Scientist: What surface does this nanobody cover on its target, DnaJ-like subfamily C member 7 from the legume family, Fabaceae?

Colleague: A mostly helical face, with a small hydrophobic patch bordered by charged and polar side chains. Structures and outcomes here are all model predictions, plausible guesses rather than measurements.

Scientist: The target sequence is: MATIVHNMKAYCVGRELVEKLKKAIDRGNQAYKDGDLSKAEDFYTLGINSVPPSERPGCWIKPLLQCYSNRRTTRMGFGRIREALGDCLMAAALDP

The starting nanobody, numbered sequentially rather than by an antibody scheme, is: EVQLVESGGGLVQAGGSLRLSCVASGITLSDDSLAWYRQPPGNERDWVATILKQAIQYADSVKGRFTVSRDNAKNTLYLQMNSLEPEDTATYYCWDNNSDIWGQGTLVTVSS

Backbone model:
């Protein structure tokens, strides 16, 4: 019963996390299109960091993976290959 | 001891403004992902805004009215709240994502 009540608002929190991640992706993509790779990276990182370490996997997994993928691409644009590899590894760990 | 301490809450009339502060001790906030959350009375905690370096995001309900900023020299996160509405009534919390540390909260009451 307590889990059911908590899951109603946890479901809303999961939806809120999806919204935060999607906004970060949109803002990062716009910065990338504008040629501001530093700002793009910051938005994708902001999205990734929006998911608390203790949060259970949920509907936000796909947009989280998108943040990692887009940050990887941005970091490749900087020539930061080791950091981009790290994003690939994190994405692989989340989607085994 | 690592802690975040919010201040600046209080009673304000609708249409008014308040500035909240969140001062960190025991950690440095400079490059951390930082957020404001609020918990209306009898409700669950809602996200308000997040800042990471150049990137800032707001919940739709506060966009255009609230501004988040950071003063690294003072190790402080701010929330400027303008055009306050009764539905903004809540306890406001700051959160440092990197350390997963929450403040104790500061109460904002907006009267109509």
């Amino acid at each position: 019963m307590a889990t059911i009540v908590h899951n109603m608002k946890a479901y809303c929190v999961g939806r809120e996390l999806v919204e935060k991640l999607k906004k970060a992706i949109d803002r990062g993509n716009q910065a990338y299109k504008d040629g501001d790779l530093s700002k793009a990276e910051d938005f994708y990182t902001l999205g990734i960091n929006s998911v608390p370490p203790s949060e259970r996997p949920g509907c936000w997994i796909k947009p989280l993976l998108q943040c990692y993928s887009n940050r990887r691409t941005t970091r490749m644009g900087f020539g930061r290959i080791r950091e981009a590899l790290g994003d690939c590894l994190m994405a692989a760990a989340l989607d085994p | 001891e690592v802690q975040l301490v919010e201040s600046g809450g209080g009673l304000v009339q609708a249409g008014g403004s308040l500035r909240l502060s969140c001062v960190a001790s025991g950690i440095t906030l400079s490059d951390d992902s930082l957020a404001w959350y609020r918990q209306p009375p009898g409700n669950e905690r809602d996200w308000v805004a997040t800042i990471l370096k150049q990137a800032i995001q707001y919940a739709d309900s506060v966009k255009g009215r609230f501004t988040v900023s950071r003063d690294n020299a003072k190790n402080t996160l701010y929330l400027q709240m303008n055009s306050l509405e009764p539905e903004d009534t809540a306890t406001y919390y700051c959160w440092d994502n990197n350390s997963d540390i929450w403040g104790q909260g500061t109460l904002v009451t907006v009267s109509s």

How do they meet?

Colleague: The target's A24, F43 and L46 form the patch, with K20, K23 and R27 on one side and S38, K39, D42, T45 and N49 around the rest. The binder's CDR2 lies across it, while CDR1 and CDR3 reach N49. In the binder's framework, Y37 hydrogen-bonds to target K20, W47 rests against that same lysine, and D60 forms a salt bridge with target K23.

Scientist: Taking the start as the incumbent, what does K53R+Q54G+Q57L in CDR2 do?

Colleague: It is predicted to impair binding, and no reliable pose emerges. In the incumbent, binder K53 lies against target D42, Q54 hydrogen-bonds to S38 and D42, and Q57 bonds to the backbone of K20 and A24. Glycine and leucine cannot make those side-chain bonds, though the edits' separate effects are unknown.

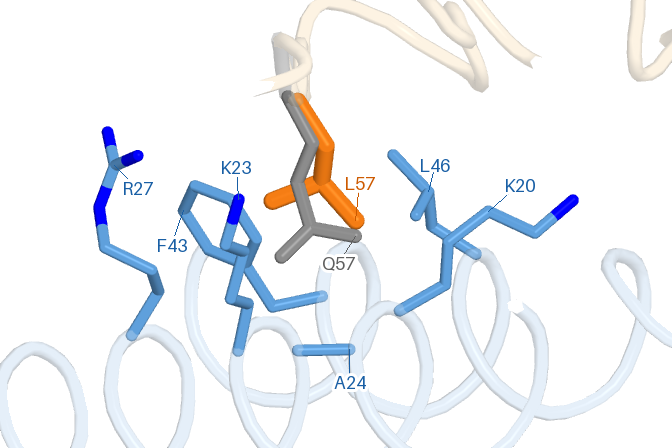
Q57L laid onto the incumbent's pose near target K20, K23 and A24, with the old side chain gray, the new one orange and target residues blue. Each close-up shows one of several predicted models, with close polar atoms joined by dashes; the description keeps to bonds found in a majority of the models.

Scientist: What about L52K+Q54Y in CDR2, together with N97Y in CDR3?

Colleague: That mutant ranks worse, with no dependable placement. Binder L52 normally packs against target T45 and L46, where a charge may be unwelcome. The tyrosines replace smaller amides that hydrogen-bond to target S38, D42 and the N49 backbone.

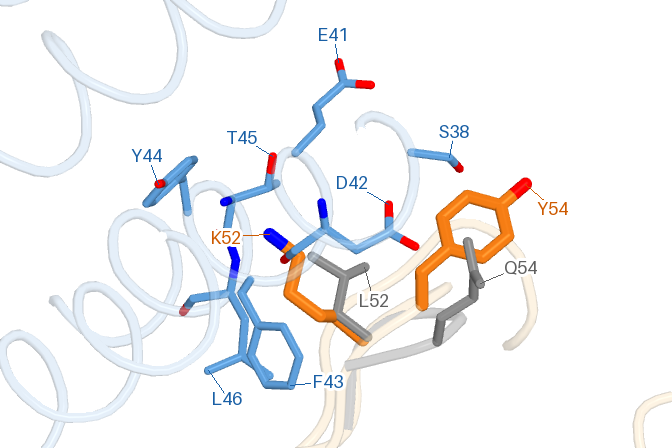
L52K and Q54Y overlaid on the incumbent's pose beside target S38, D42, T45 and L46.

Scientist: And S33I in CDR1 with Q54R?

Colleague: Predicted affinity is lower, and the pose is uncertain. Arginine might seem suited to target D42, but it lacks the hydrogen-bond acceptor that glutamine offers and brings a positive charge near K39. Isoleucine also adds bulk where binder S33 meets target N49.

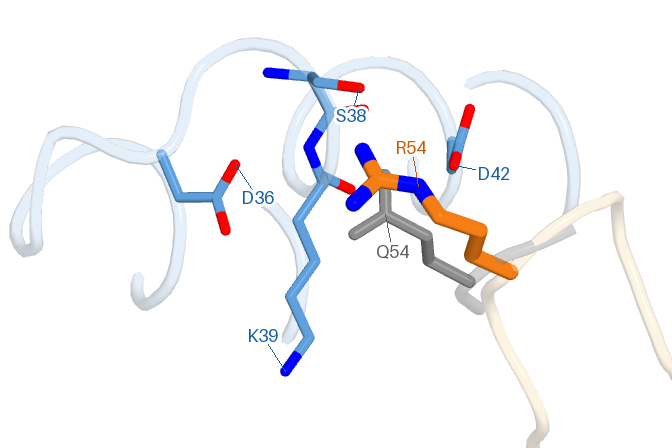
Q54R overlaid on the incumbent's pose near target S38, K39 and D42.

Scientist: How does S33T+L52E+D100E fare?

Colleague: It is inferior by the score and fails to dock convincingly. S33T is conservative, and binder D100 in CDR3 has no lasting target contact. I suspect the glutamate at 52, which puts a negative charge beside the target's hydrophobic L46 and acidic D42.

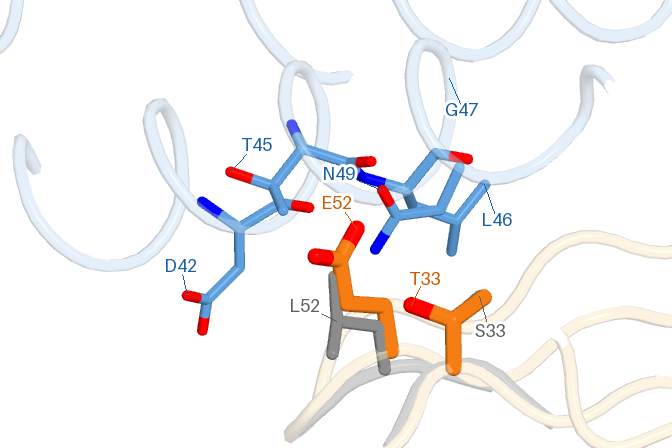
L52E and S33T overlaid on the incumbent's pose near target D42, L46 and N49.

Scientist: What happens with I56T in CDR2 plus N97S?

Colleague: The pair is expected to hurt, leaving the pose unresolved. Binder I56 only grazes target R27, F43 and L46, while N97 hydrogen-bonds to the N49 backbone. Both replacements are smaller, but the contacts don't reveal which matters.

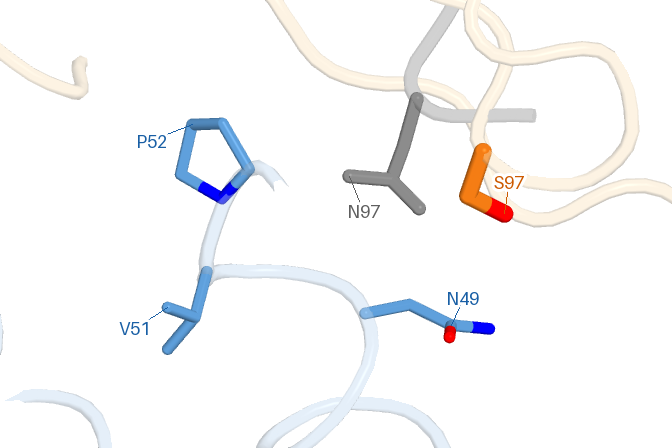
N97S beside target N49, V51 and P52.

Scientist: Then S33D+I56L+N98R, with an edit in each CDR?

Colleague: This ranks worse, again without a trustworthy pose. Binder S33 touches target N49 and N98 skims it, so two charges arrive around a neutral amide. That could be costly, as could reshaping binder I56 at the edge of the patch.

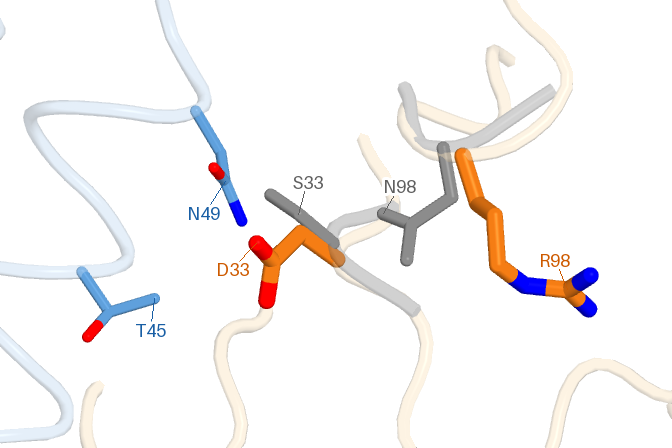
S33D and N98R overlaid on the incumbent's pose near target T45 and N49.

Scientist: Suppose two earlier edits are paired, as Q57L+N97S?

Colleague: That is predicted to improve binding greatly, and it becomes the incumbent. Binder position 57 gives up its hydrogen bonds to the target backbone. As leucine it keeps packing against K23, A24 and L46 and adds R27 and F43. Binder S97 now only brushes target N49, and W47 gains contact with K23.

Leucine plausibly suits the patch and the nonpolar stems of the surrounding basic residues, although neither edit appears alone. Both occur in earlier mutants that rank worse, so their companions evidently matter.

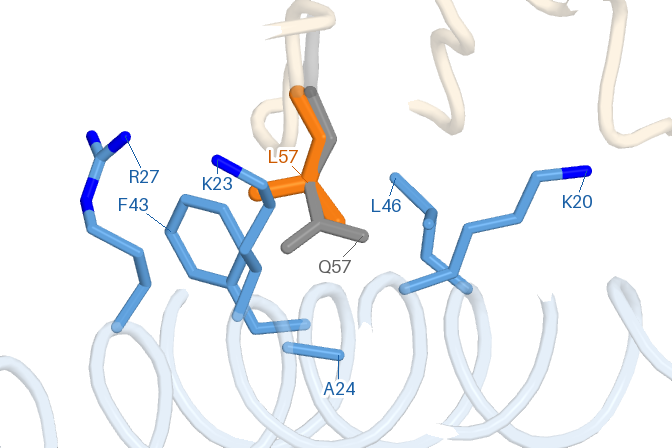
Q57L among target K23, A24, R27, F43 and L46.

Scientist: On that background, what does I51M+L52Y+A55L do to CDR2?

Colleague: Predicted affinity is lower. Binder M51 grazes target L46 as isoleucine does, Y52 adds contact with D42, and L55 reaches L46 besides D42 and F43. The pose shifts, bringing gains that include a salt bridge from binder K53 to D42. But binder Q54 loses its hydrogen bonds to S38 and D42 and its packing on K39, which may outweigh them.

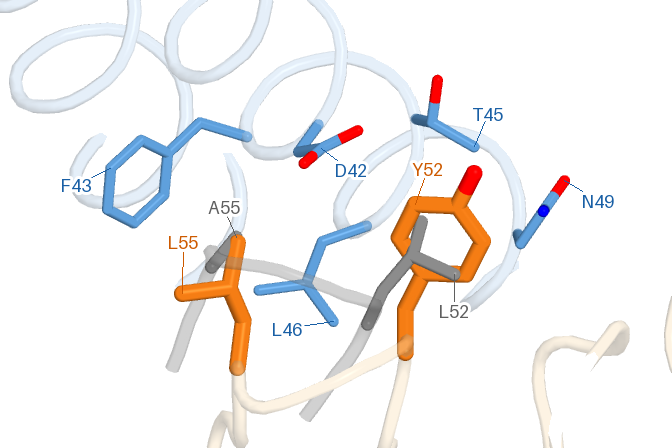
L52Y and A55L against target D42, F43, T45 and L46.

Scientist: What about two aromatics, L57Y+S97W?

Colleague: They rank far worse. The binder adopts a different pose, in which Y57 sits by target K39, D42 and F43 and hydrogen-bonds to D42. Binder W97 takes over K23, A24 and L46, and bonds to K20 and S50. The rings find partners, but apparently at the expense of a better arrangement.

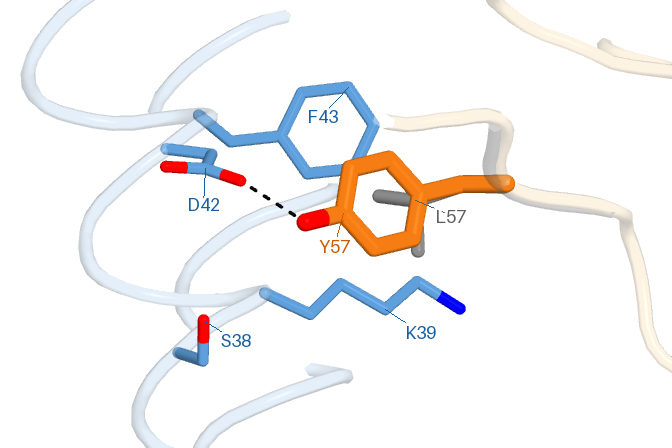
L57Y near target K39, D42 and F43, with the old binder laid onto the new pose.

Scientist: How about K53H+Q54K+L57V?

Colleague: It is expected to hurt badly, and no pose is credible. Valine may be too short to span the patch as binder L57 does. Meanwhile, histidine offers less positive charge near target D42, and lysine replaces the glutamine bonded to S38.

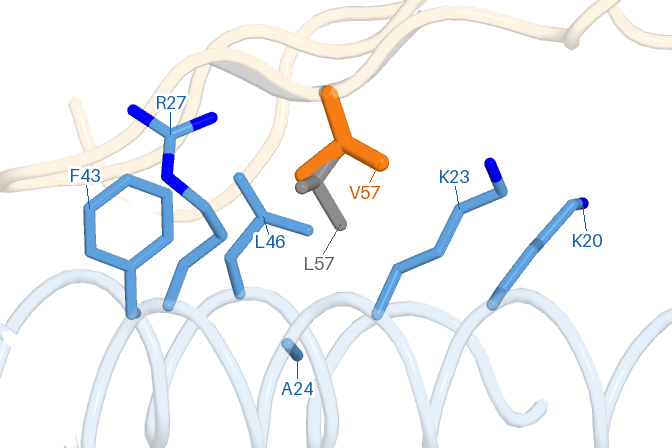
L57V overlaid on the incumbent's pose near target K23, A24, F43 and L46.

Scientist: And S33A+T50Y+I56A, across CDR1 and CDR2?

Colleague: That mutant is far inferior by the score, with no settled placement. Alanine removes the hydroxyl of binder S33, which hydrogen-bonds to target N49 in this incumbent, and trims I56 at the patch's edge. Tyrosine may crowd target L46, where the compact binder T50 sits.

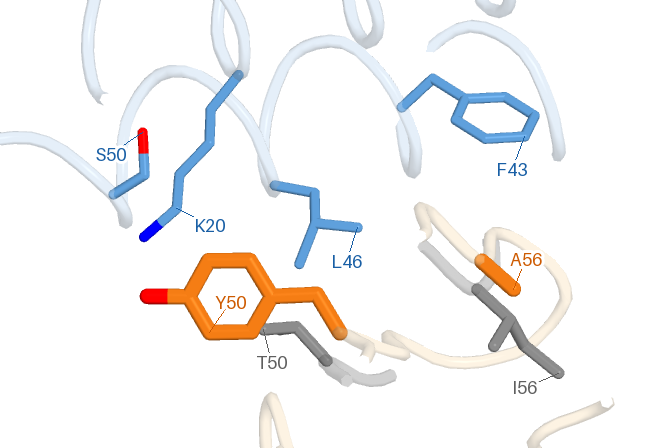
T50Y and I56A near target K20, F43 and L46.

Scientist: What does L57I+Y58F+S97F give?

Colleague: Much lower predicted affinity and an unresolved pose. Binder Y58 in CDR2 hardly meets target K23, and S97 hardly meets N49. Isoleucine is as hydrophobic as leucine but branches nearer the backbone, so shape may matter at 57. The large ring at 97 is another suspect.

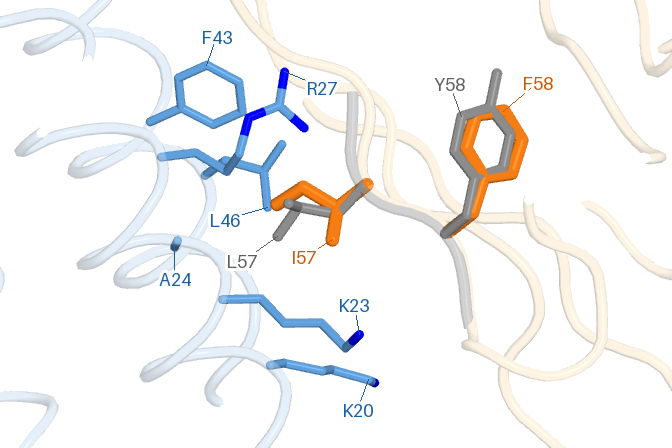
L57I and Y58F overlaid on the incumbent's pose near target K23, A24 and F43.

Scientist: Consider I51V+L52F+K53L, all neighbors in CDR2.

Colleague: They are predicted to impair binding severely, and the model cannot place the binder with confidence. Position 51 has little contact to lose, and phenylalanine could plausibly cover target T45 and L46. Leucine at 53 removes a positive charge beside target D42, which seems the likelier problem.

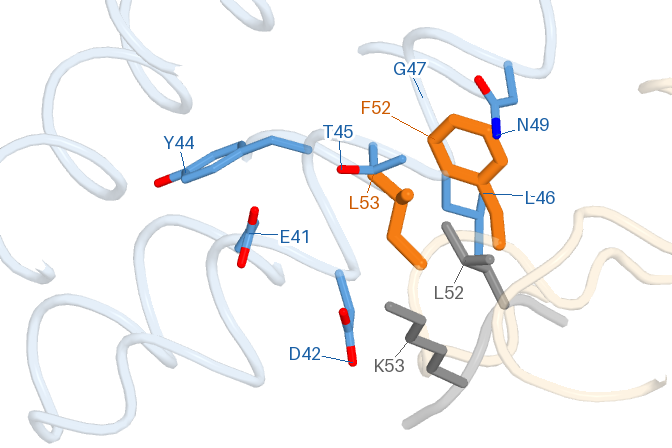
L52F and K53L overlaid on the incumbent's pose near target D42, T45 and L46.

Scientist: What of I51M+K53T+Y58G?

Colleague: It ranks far worse and lacks a reliable pose. The charge next to target D42 disappears here too. Glycine at binder position 58 could also loosen the strand just after L57, so the cause remains open.

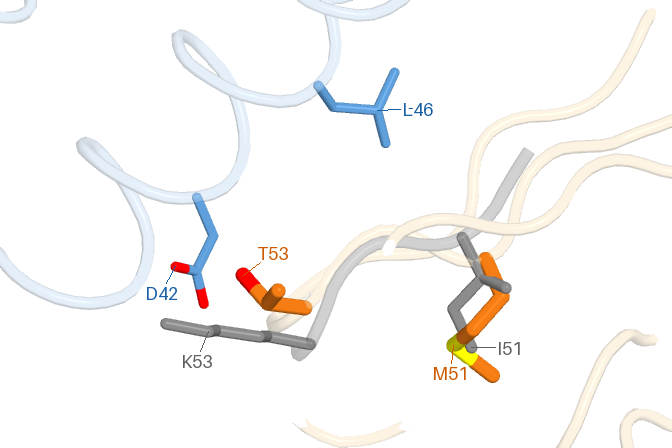
K53T and I51M overlaid on the incumbent's pose near target D42 and L46.

Scientist: And T50I+S97R?

Colleague: This pair is expected to hurt considerably, with no convincing docked position. Isoleucine looks compatible with target L46, though it drops the hydroxyl of binder T50. Arginine puts a long, charged chain where serine only skims target N49. The contacts don't settle which is responsible.

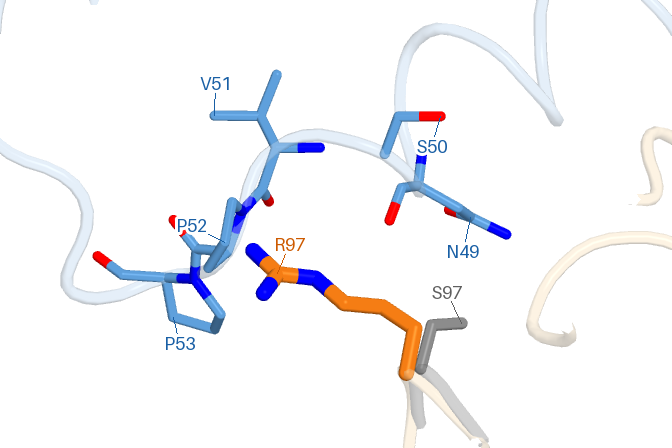
S97R overlaid on the incumbent's pose near target N49, S50 and P52.

Scientist: What does T50D+I51V+I56R do?

Colleague: Predicted affinity is much lower. Binder D50 stays against target L46 and gains a salt bridge to K20. However, V51 and R56 lose their light touch on L46, the pose shifts, and binder Q54 leaves target K39. The salt bridge may not repay the cost of bringing charges up to a hydrophobic patch.

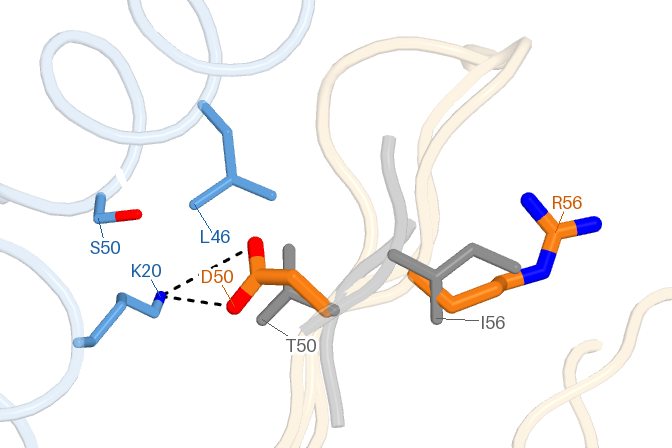
T50D and I56R near target K20, L46 and S50.

Scientist: How does T50W+A55L+Y58S compare?

Colleague: It is far inferior by the score, and its pose is uncertain. Binder T50 lies against target L46, and A55 against D42 and F43, so enlarging both may hold CDR2 off the helix. Losing the ring at 58 could contribute too.

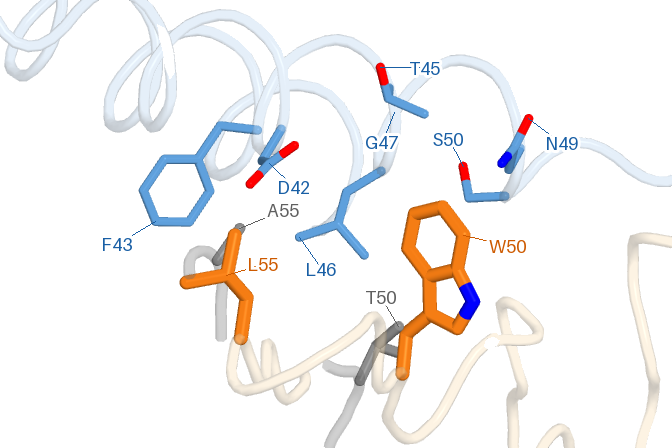
T50W and A55L near target D42, F43 and L46.

Scientist: What about D32N in CDR1 with L52Y+K53R?

Colleague: That ranks better and becomes the incumbent. Binder residue 32 has no stable target contact before or after. Y52 keeps T45 and L46 and extends to D42, while R53 stays against D42 with its charge preserved. Binder Q54 trades its backbone hydrogen bond to D42 for packing there.

Broader coverage of that helix may explain the gain, but no edit is isolated. L52Y also appears in a mutant that ranks worse, where A55L accompanies it and the pose shifts.

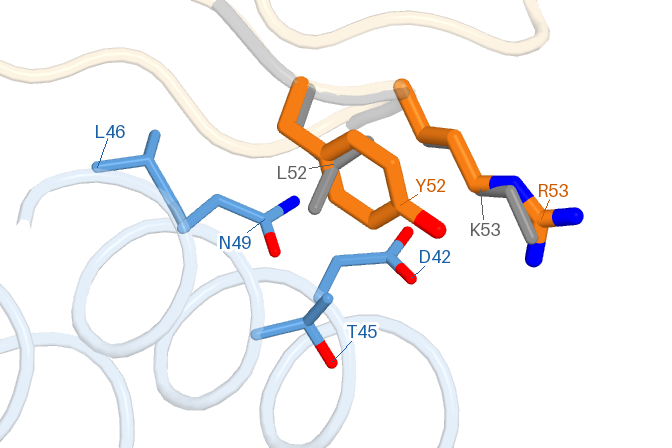
L52Y and K53R beside target D42, T45 and L46.

Scientist: And I51L+L57F on this incumbent?

Colleague: It is predicted to impair binding sharply, with no dependable pose. Binder I51 only brushes target L46, whereas L57 nestles among K23, A24, F43 and L46. A rigid ring may fit poorly there, consistent with the tyrosine mutant, though I51L could disturb CDR2 as well.

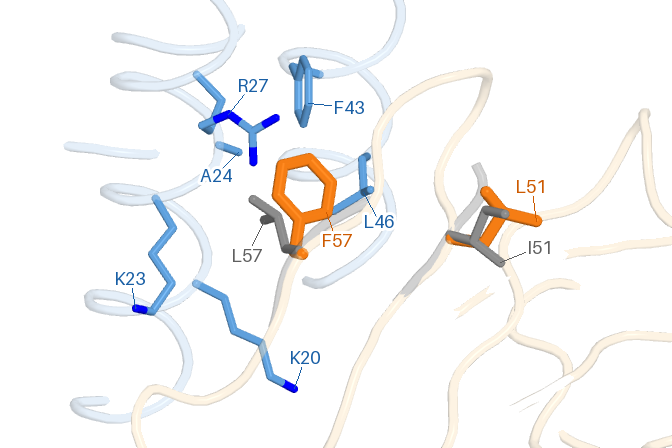
L57F and I51L overlaid on the incumbent's pose near target K23, A24, F43 and L46.

Scientist: Which design is best overall?

Colleague: The one carrying D32N+L52Y+K53R+Q57L+N97S. It ranks far better than the start, and its predicted interface is moderately confident. Its sequence is: EVQLVESGGGLVQAGGSLRLSCVASGITLSDNSLAWYRQPPGNERDWVATIYRQAILYADSVKGRFTVSRDNAKNTLYLQMNSLEPEDTATYYCWDSNSDIWGQGTLVTVSS

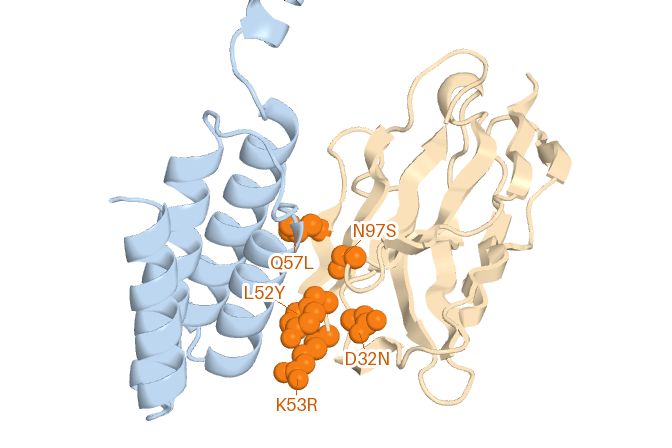
The final complex, with the target pale blue, the binder pale orange and side chains that differ from the start as orange spheres.

Scientist: So what does this target want from a binder?

Colleague: The predictions favor a CDR2 that covers the patch and matches its polar rim. That means leucine at binder position 57 against target K23, A24, F43 and L46, with small T50 and A55 alongside. Along the helix bearing D42, they favor tyrosine at 52, a positive side chain at 53, and glutamine at 54 to hydrogen-bond with S38 and D42. Serines at 33 and 97 suit the N49 edge, while framework Y37, W47 and D60 engage target E16, K20 and K23.

They disfavor replacing Q54, charging 52, neutralizing 53, enlarging 50, 55 or 97, and putting rings or beta-branched residues at 57. Every mutant combines edits, so these preferences are inferences. Extra contacts that come with a displaced pose are not predicted to pay off here.